The target is an SH3 domain-containing protein from an unclassified Scytonema. Its binding site consists mostly of beta strands, with hydrophobic side chains, exposed backbone and a few charged residues.

Target sequence: MLGCPQYDTWYVFKNHVDIQPETSGSIAEVLVINAPSGLNVREQADTSARELGKIPNGSKVYVYGEGKDNDGLRWIQVKSNNWVASNGWVATEYLKILSVR

Starting nanobody: QVQLQESGGGLVQPGGSLRLSCAASGLVSSIAAMGWFRQAPGKEREFVAMIEIIFGSTDYADSVKGRFTISRDNGKNTVYLQMDSLKPEDTAVYYCAASLTWTSRRRREEYYDSWGQGTQVTVSS

Every structure and binding outcome in this document is a computational prediction, not a measured result. Residues are numbered sequentially along each chain, without an antibody numbering scheme.

At the start, the binder's CDR1 loop hydrogen-bonds through Ser30 to the backbone of target Ile97. In CDR2, Glu52 pairs with target Arg74, while Ile54 and Phe55 rest against target Ile27 and nearby residues. In CDR3, Trp102 lies on a largely hydrophobic patch that includes target Val63 and Ile97. Each round changes the parent sequence, meaning the best binder so far.

## Round 1: position 52

When phenylalanine in place of Glu52 is modeled, the complex is destabilized. Glutamate forms a salt bridge with target Arg74, which an uncharged ring cannot do. The variant has no reliable placement on the target, so the lost charge pair is only a likely explanation. Glu52 stays.

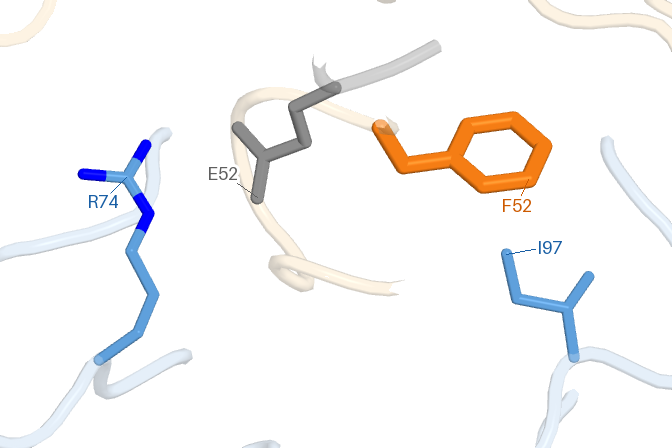
Phenylalanine (orange) in place of Glu52 (gray), with target Arg74 and Ile97 (blue). The close-ups each come from a single predicted structure, whose polar contacts are dashed; only those that persist from model to model count as bonds in the text.

## Round 2: position 55

The change is tryptophan in place of Phe55, and the predicted hold on the target is tighter. Both rings lie against target Ile27, Glu66, Gly67 and Ile76, but tryptophan, whose ring carries an NH donor, adds a hydrogen bond to the backbone of target Gly65. That plausibly explains the gain. Meanwhile, binder Trp102 trades contact with target Ile76 for Ile27 and loses a backbone hydrogen bond to target Glu93. Trp55 joins the parent sequence.

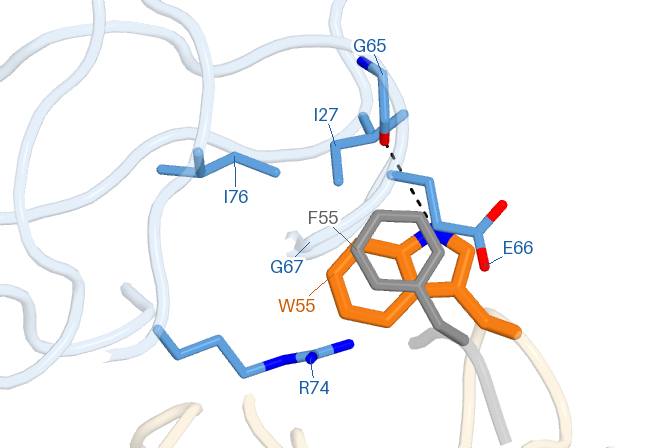
Tryptophan in place of Phe55, with target Ile27, Gly65, Glu66, Gly67, Arg74 and Ile76.

## Round 3: positions 30 and 103

With lysine in place of Ser30 and alanine in place of Thr103, predicted affinity comes out far behind the parent sequence. In the parent, Ser30 hydrogen-bonds to the backbone of target Leu98, and Thr103 only grazes target Arg74 and Thr92. The variant's contacts are uncertain, and this round cannot separate the two changes. Neither is kept.

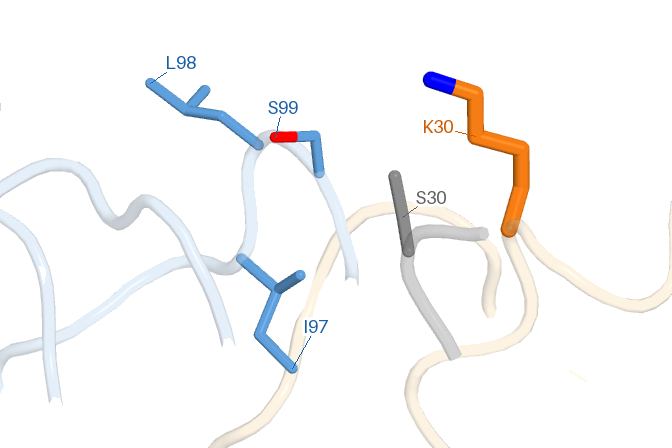
Lysine in place of Ser30, with target Ile97, Leu98 and Ser99.

## Round 4: position 30

With lysine in place of Ser30 alone, the nanobody is predicted to bind far more loosely. Lysine is therefore enough to cause a large loss in this background. Serine's bond to the target Leu98 backbone may be disrupted, but there is no dependable structure to show it. Ser30 stays.

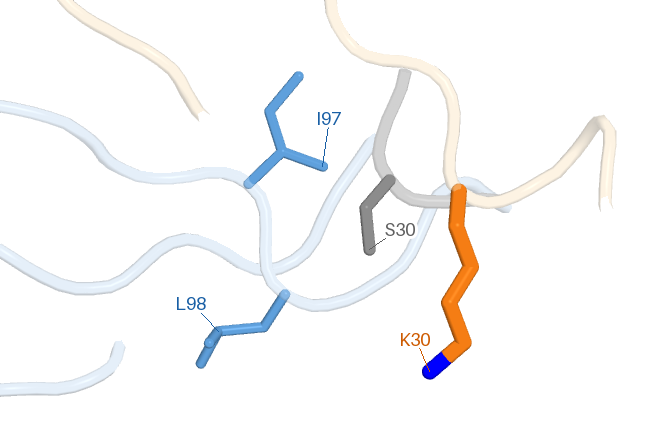
Lysine in place of Ser30, with target Ile97 and Leu98.

## Round 5: positions 100, 101 and 106

The computed consequence of phenylalanine in place of Leu100, asparagine in place of Thr101 and glutamine in place of Arg106 is greatly weakened binding. In the parent, Leu100 shares a backbone hydrogen bond with target Ile97, Thr101 makes only light contact, and Arg106 forms a salt bridge with target Asp69. Glutamine would forfeit that bridge, but the variant's position is unclear and no single change can be blamed. All three are dropped.

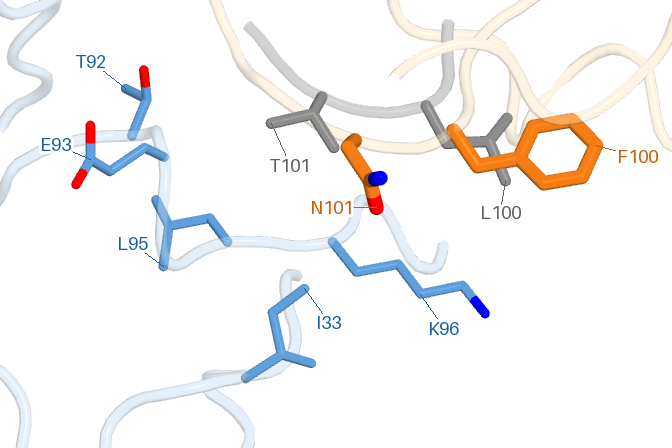
Phenylalanine in place of Leu100 and asparagine in place of Thr101, with target Ile33, Thr92, Glu93, Leu95 and Lys96.

## Round 6: positions 30 and 31

When arginine in place of Ser30 and methionine in place of Ile31 are modeled, the complex is stabilized. Arginine keeps the hydrogen bond to the target Leu98 backbone, and its long side chain also rests against target Ile97 and Leu98. Met31, like the isoleucine before it, only skims the target, while binder Trp55 gains contact with target Arg74. The extra packing may help, though neither change is isolated. Both carry forward.

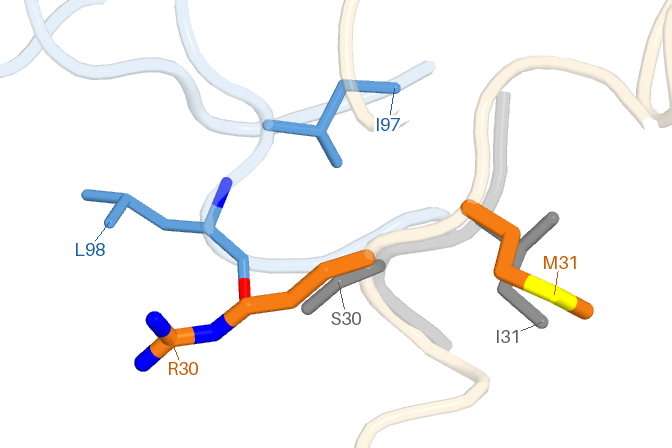
Arginine in place of Ser30 and methionine in place of Ile31, with target Ile97 and Leu98.

## Round 7: position 29

The change is aspartate in place of Ser29, and the predicted hold is neither tighter nor looser. Both residues hydrogen-bond to target Val100 backbone to backbone, which may be why the swap matters little. A new contact between binder Leu100 and target Lys96 brings no clear benefit. The parent sequence stands.

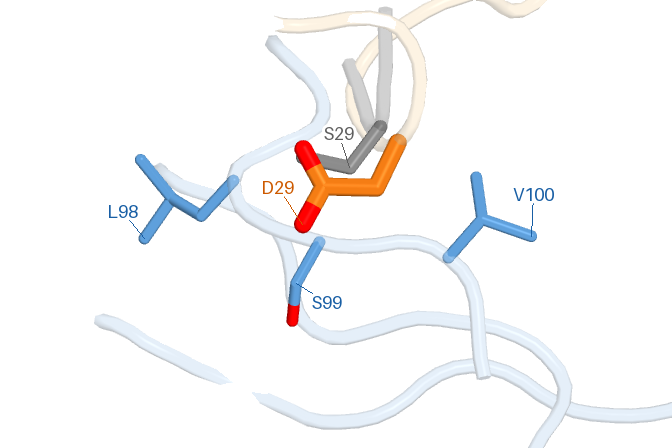
Aspartate in place of Ser29, with target Leu98, Ser99 and Val100.

## Round 8: positions 30 and 103

With lysine in place of Arg30 and alanine in place of Thr103, computed affinity falls far behind the parent sequence. Arg30 lies along target Ile97 and Leu98, whereas Thr103 hardly engages the target. Although the positive charge is conserved, the model finds no convincing fit, and the cause remains open. Both changes are discarded.

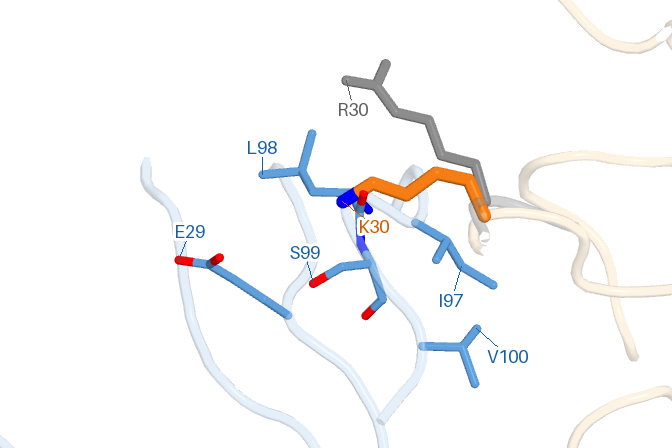
Lysine in place of Arg30, overlaid on the parent's pose, with target Glu29 and Ile97 through Val100.

## Round 9: positions 29, 54 and 103

With aspartate in place of Ser29, glutamine in place of Ile54 and alanine in place of Thr103, the nanobody is predicted to bind more tightly. Asp29 retains the backbone bond to target Val100. Gln54 only brushes that valine, which Ile54 packs against in the parent, and Ala103 stays as peripheral as threonine. Binder Trp55 loses its contact with target Arg74. These contacts do not explain the gain. All three changes enter the parent sequence.

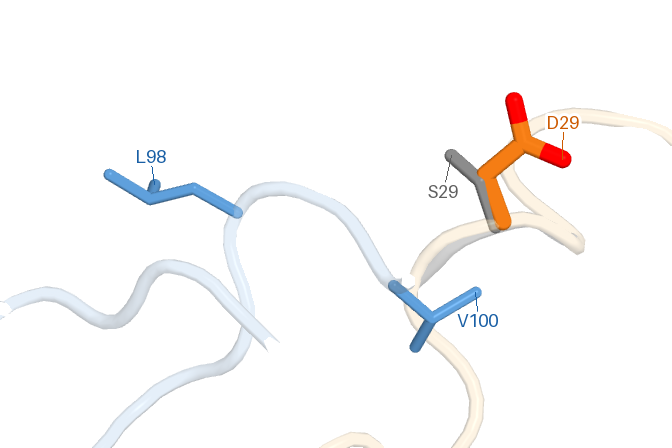
Aspartate in place of Ser29, with target Leu98 and Val100.

## Round 10: position 55

The expected consequence of arginine in place of Trp55 is much weaker binding. Tryptophan covers target Ile27, Glu66, Gly67 and Ile76 and bonds to the Gly65 backbone. The variant cannot be placed with confidence, but a flexible, charged side chain is probably a poor substitute for a broad ring over two isoleucines. Trp55 stays.

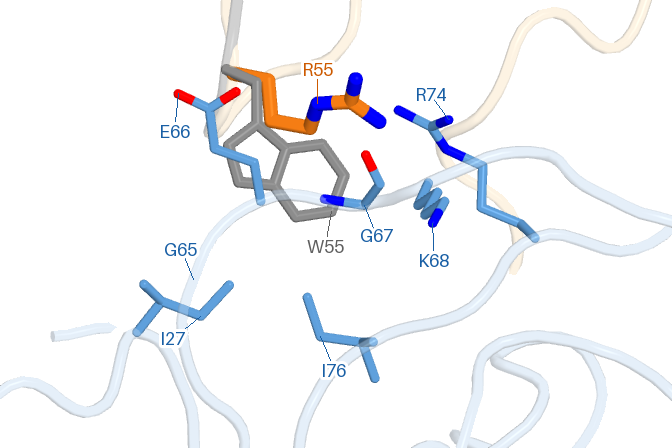
Arginine in place of Trp55, overlaid on the parent's pose, with target Ile27, Gly65 through Lys68, Arg74 and Ile76.

## Round 11: positions 29 and 100

When proline in place of Asp29 and isoleucine in place of Leu100 are modeled, the complex is strongly destabilized. Asp29 pairs with the backbone of target Val100, while Leu100 now just reaches target Ile97. Proline lacks a backbone NH and restricts the chain, so it could disturb that pairing. With two changes and no trustworthy structure, this remains an inference. Neither is kept.

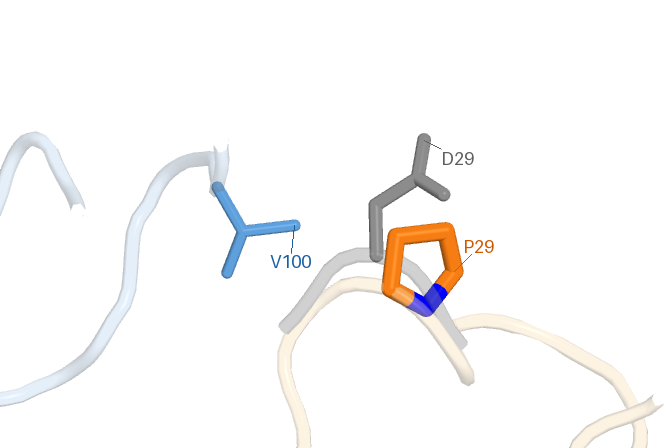
Proline in place of Asp29, with target Val100.

## Round 12: positions 32 and 103

The changes are leucine in place of Ala32 and valine in place of Ala103, and the predicted hold is far looser. Ala32 lightly touches target Ile97, as Ala103 does target Arg74 and Thr92. Light contact need not mean spare room, and larger side chains may crowd the interface or reshape the loops, although the variant's arrangement is unresolved. Both alanines remain.

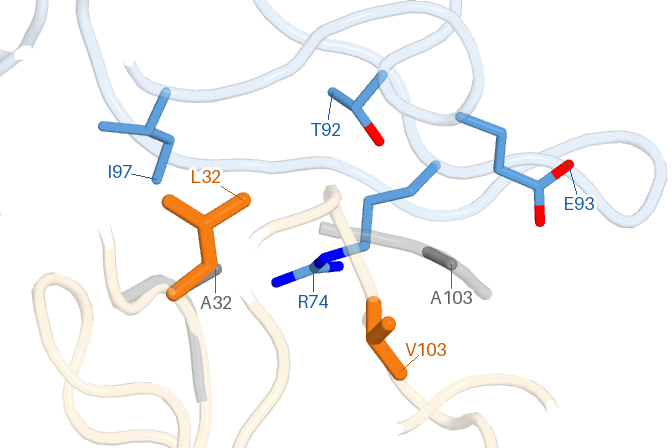
Leucine in place of Ala32 and valine in place of Ala103, overlaid on the parent's pose, with target Arg74, Thr92, Glu93 and Ile97.

## Round 13: position 30

With serine in place of Arg30, predicted affinity comes out about even with the parent sequence. Serine gives up packing against target Leu98 but still contacts Ile97, and it hydrogen-bonds to the backbones of both. This suggests that neither length nor positive charge is essential here. The parent keeps Arg30.

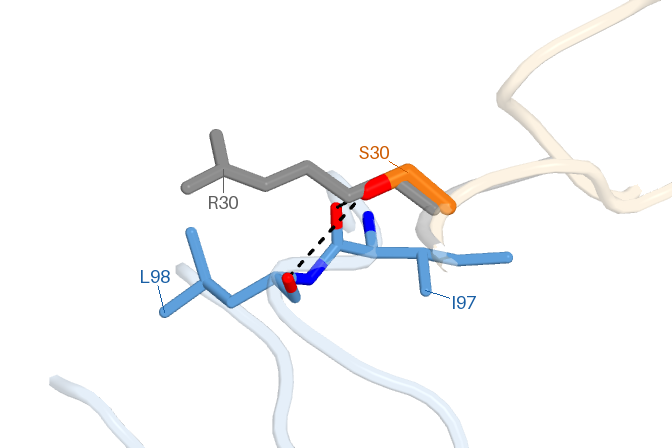
Serine in place of Arg30, with target Ile97 and Leu98.

## Round 14: positions 30, 100 and 104

With lysine in place of Arg30, phenylalanine in place of Leu100 and threonine in place of Ser104, the nanobody is expected to bind far more loosely. In the parent, Arg30 and Leu100 sit by target Ile97, while Ser104 bonds to the backbone of target Gly72 and rests against Leu73. Extra bulk in CDR3 might disturb that fit, but the model is too uncertain to say. None of the changes is adopted.

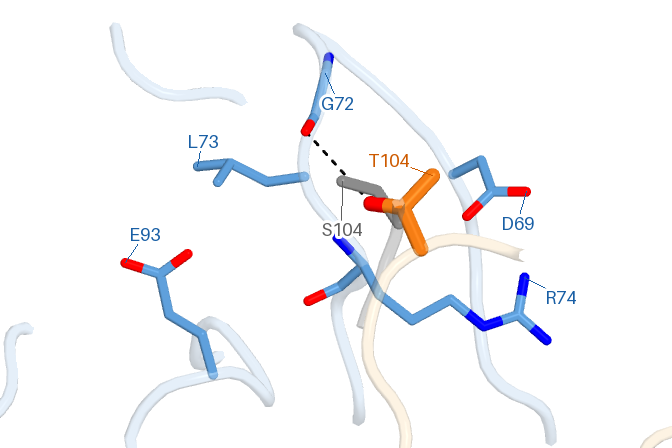
Threonine in place of Ser104, with target Asp69, Gly72, Leu73, Arg74 and Glu93.

## Round 15: positions 30, 55 and 106

The predicted consequence of leucine in place of Arg30, threonine in place of Trp55 and tyrosine in place of Arg106 is sharply weakened binding. Leucine's side chain cannot hydrogen-bond to target Leu98, threonine offers far less surface to target Ile27 and Ile76, and tyrosine cannot form a salt bridge with target Asp69. Any of these could contribute, and no credible complex emerges. The parent sequence stands.

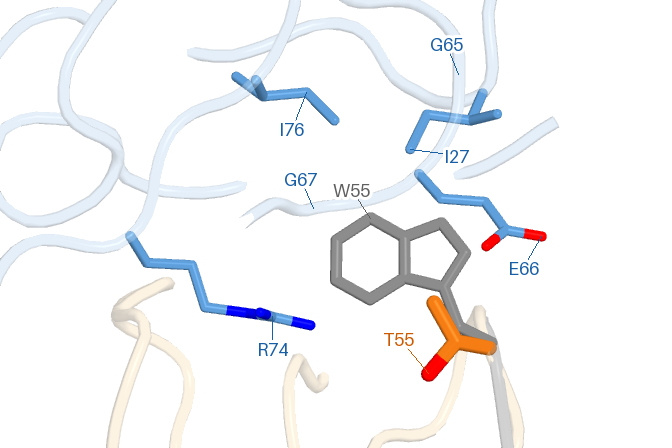
Threonine in place of Trp55, overlaid on the parent's pose, with target Ile27, Gly65 through Gly67, Arg74 and Ile76.

## Round 16: positions 30, 100 and 106

When glutamate in place of Arg30, valine in place of Leu100 and glutamate in place of Arg106 are modeled, the complex is greatly destabilized. Arg106 sits near the like charge of target Arg74, so reversal might seem helpful, but it would also turn attraction to target Asp69 into repulsion. Glu30 lacks a side-chain donor for the target Leu98 backbone, and valine shortens a residue already at the edge of contact. With the new contacts unknown, these are only possible causes. All three changes are dropped.

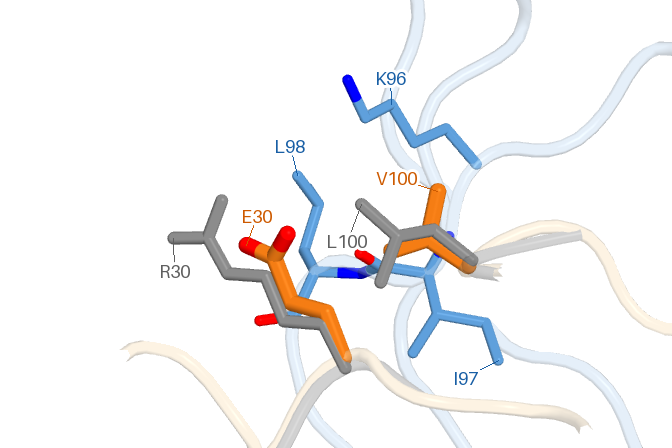
Glutamate in place of Arg30 and valine in place of Leu100, overlaid on the parent's pose, with target Lys96, Ile97 and Leu98.

## Round 17: position 30

With lysine in place of Arg30, predicted affinity comes out ahead of the parent sequence. Lysine keeps the hydrogen bond to the target Leu98 backbone but loses arginine's packing, so the contacts do not account for the gain. The same residue fares badly in rounds 4 and 8, and this variant differs from that of round 8 only by Asp29 and Gln54. Its effect therefore appears to depend on the surrounding sequence. Lys30 is kept.

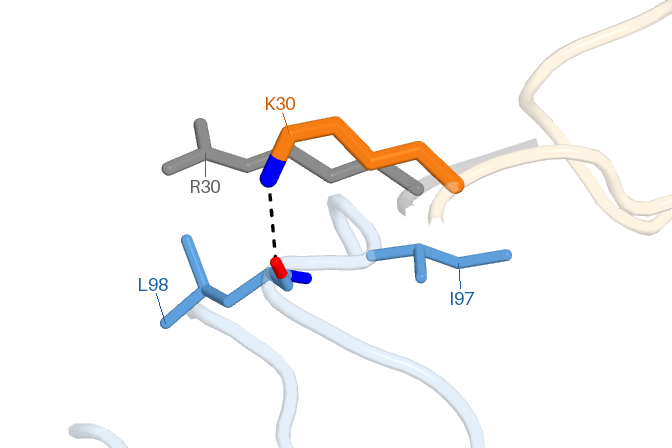
Lysine in place of Arg30, with target Ile97 and Leu98.

## The resulting design

The best design overall comes from round 17: QVQLQESGGGLVQPGGSLRLSCAASGLVDKMAAMGWFRQAPGKEREFVAMIEIQWGSTDYADSVKGRFTISRDNGKNTVYLQMDSLKPEDTAVYYCAASLTWASRRRREEYYDSWGQGTQVTVSS

It differs from the start by Asp29, Lys30, Met31, Gln54, Trp55 and Ala103. Its predicted binding is far better than the starting nanobody's, and its interface is modeled with confidence.

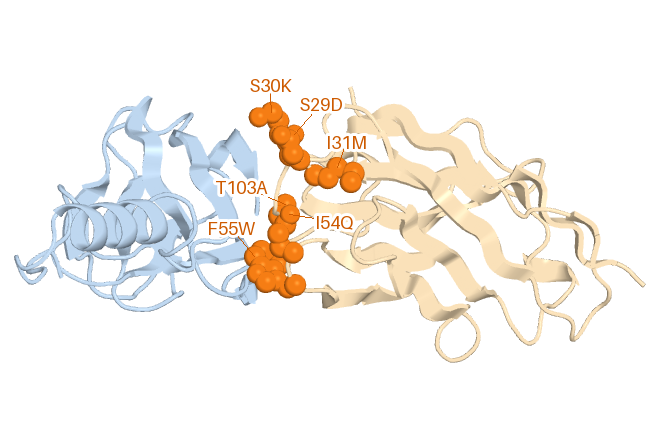
The whole final complex, with the target in pale blue, the binder in pale orange and side chains that differ from the start as orange spheres.

The predictions favor large aromatic side chains over the target's hydrophobic strands. Binder Trp55 covers target Ile27, Glu66, Gly67 and Ile76, and does better than phenylalanine or arginine. Binder Trp102, which is never varied, spreads over target Ile27, Ala28, Val30, Val63, Thr92 and Ile97.

Around these rings, they favor complementary charges, with binder Glu52 facing target Arg74 and binder Arg106 facing target Asp69, though only Glu52 is tested alone. Hydrogen bonds to the target's backbone complete the interface, running from binder Asp29 to Val100, Lys30 to Leu98 and Ser104 to Gly72. Position 30 appears to suit a side-chain donor: serine and arginine both serve, and lysine leads only in the final background.

The predictions argue against removing the ring at position 55 or the negative charge at 52. More tentatively, because these changes come in groups, they discourage proline at 29, added bulk at 32, 103 or 104, and replacing Leu100 or Arg106.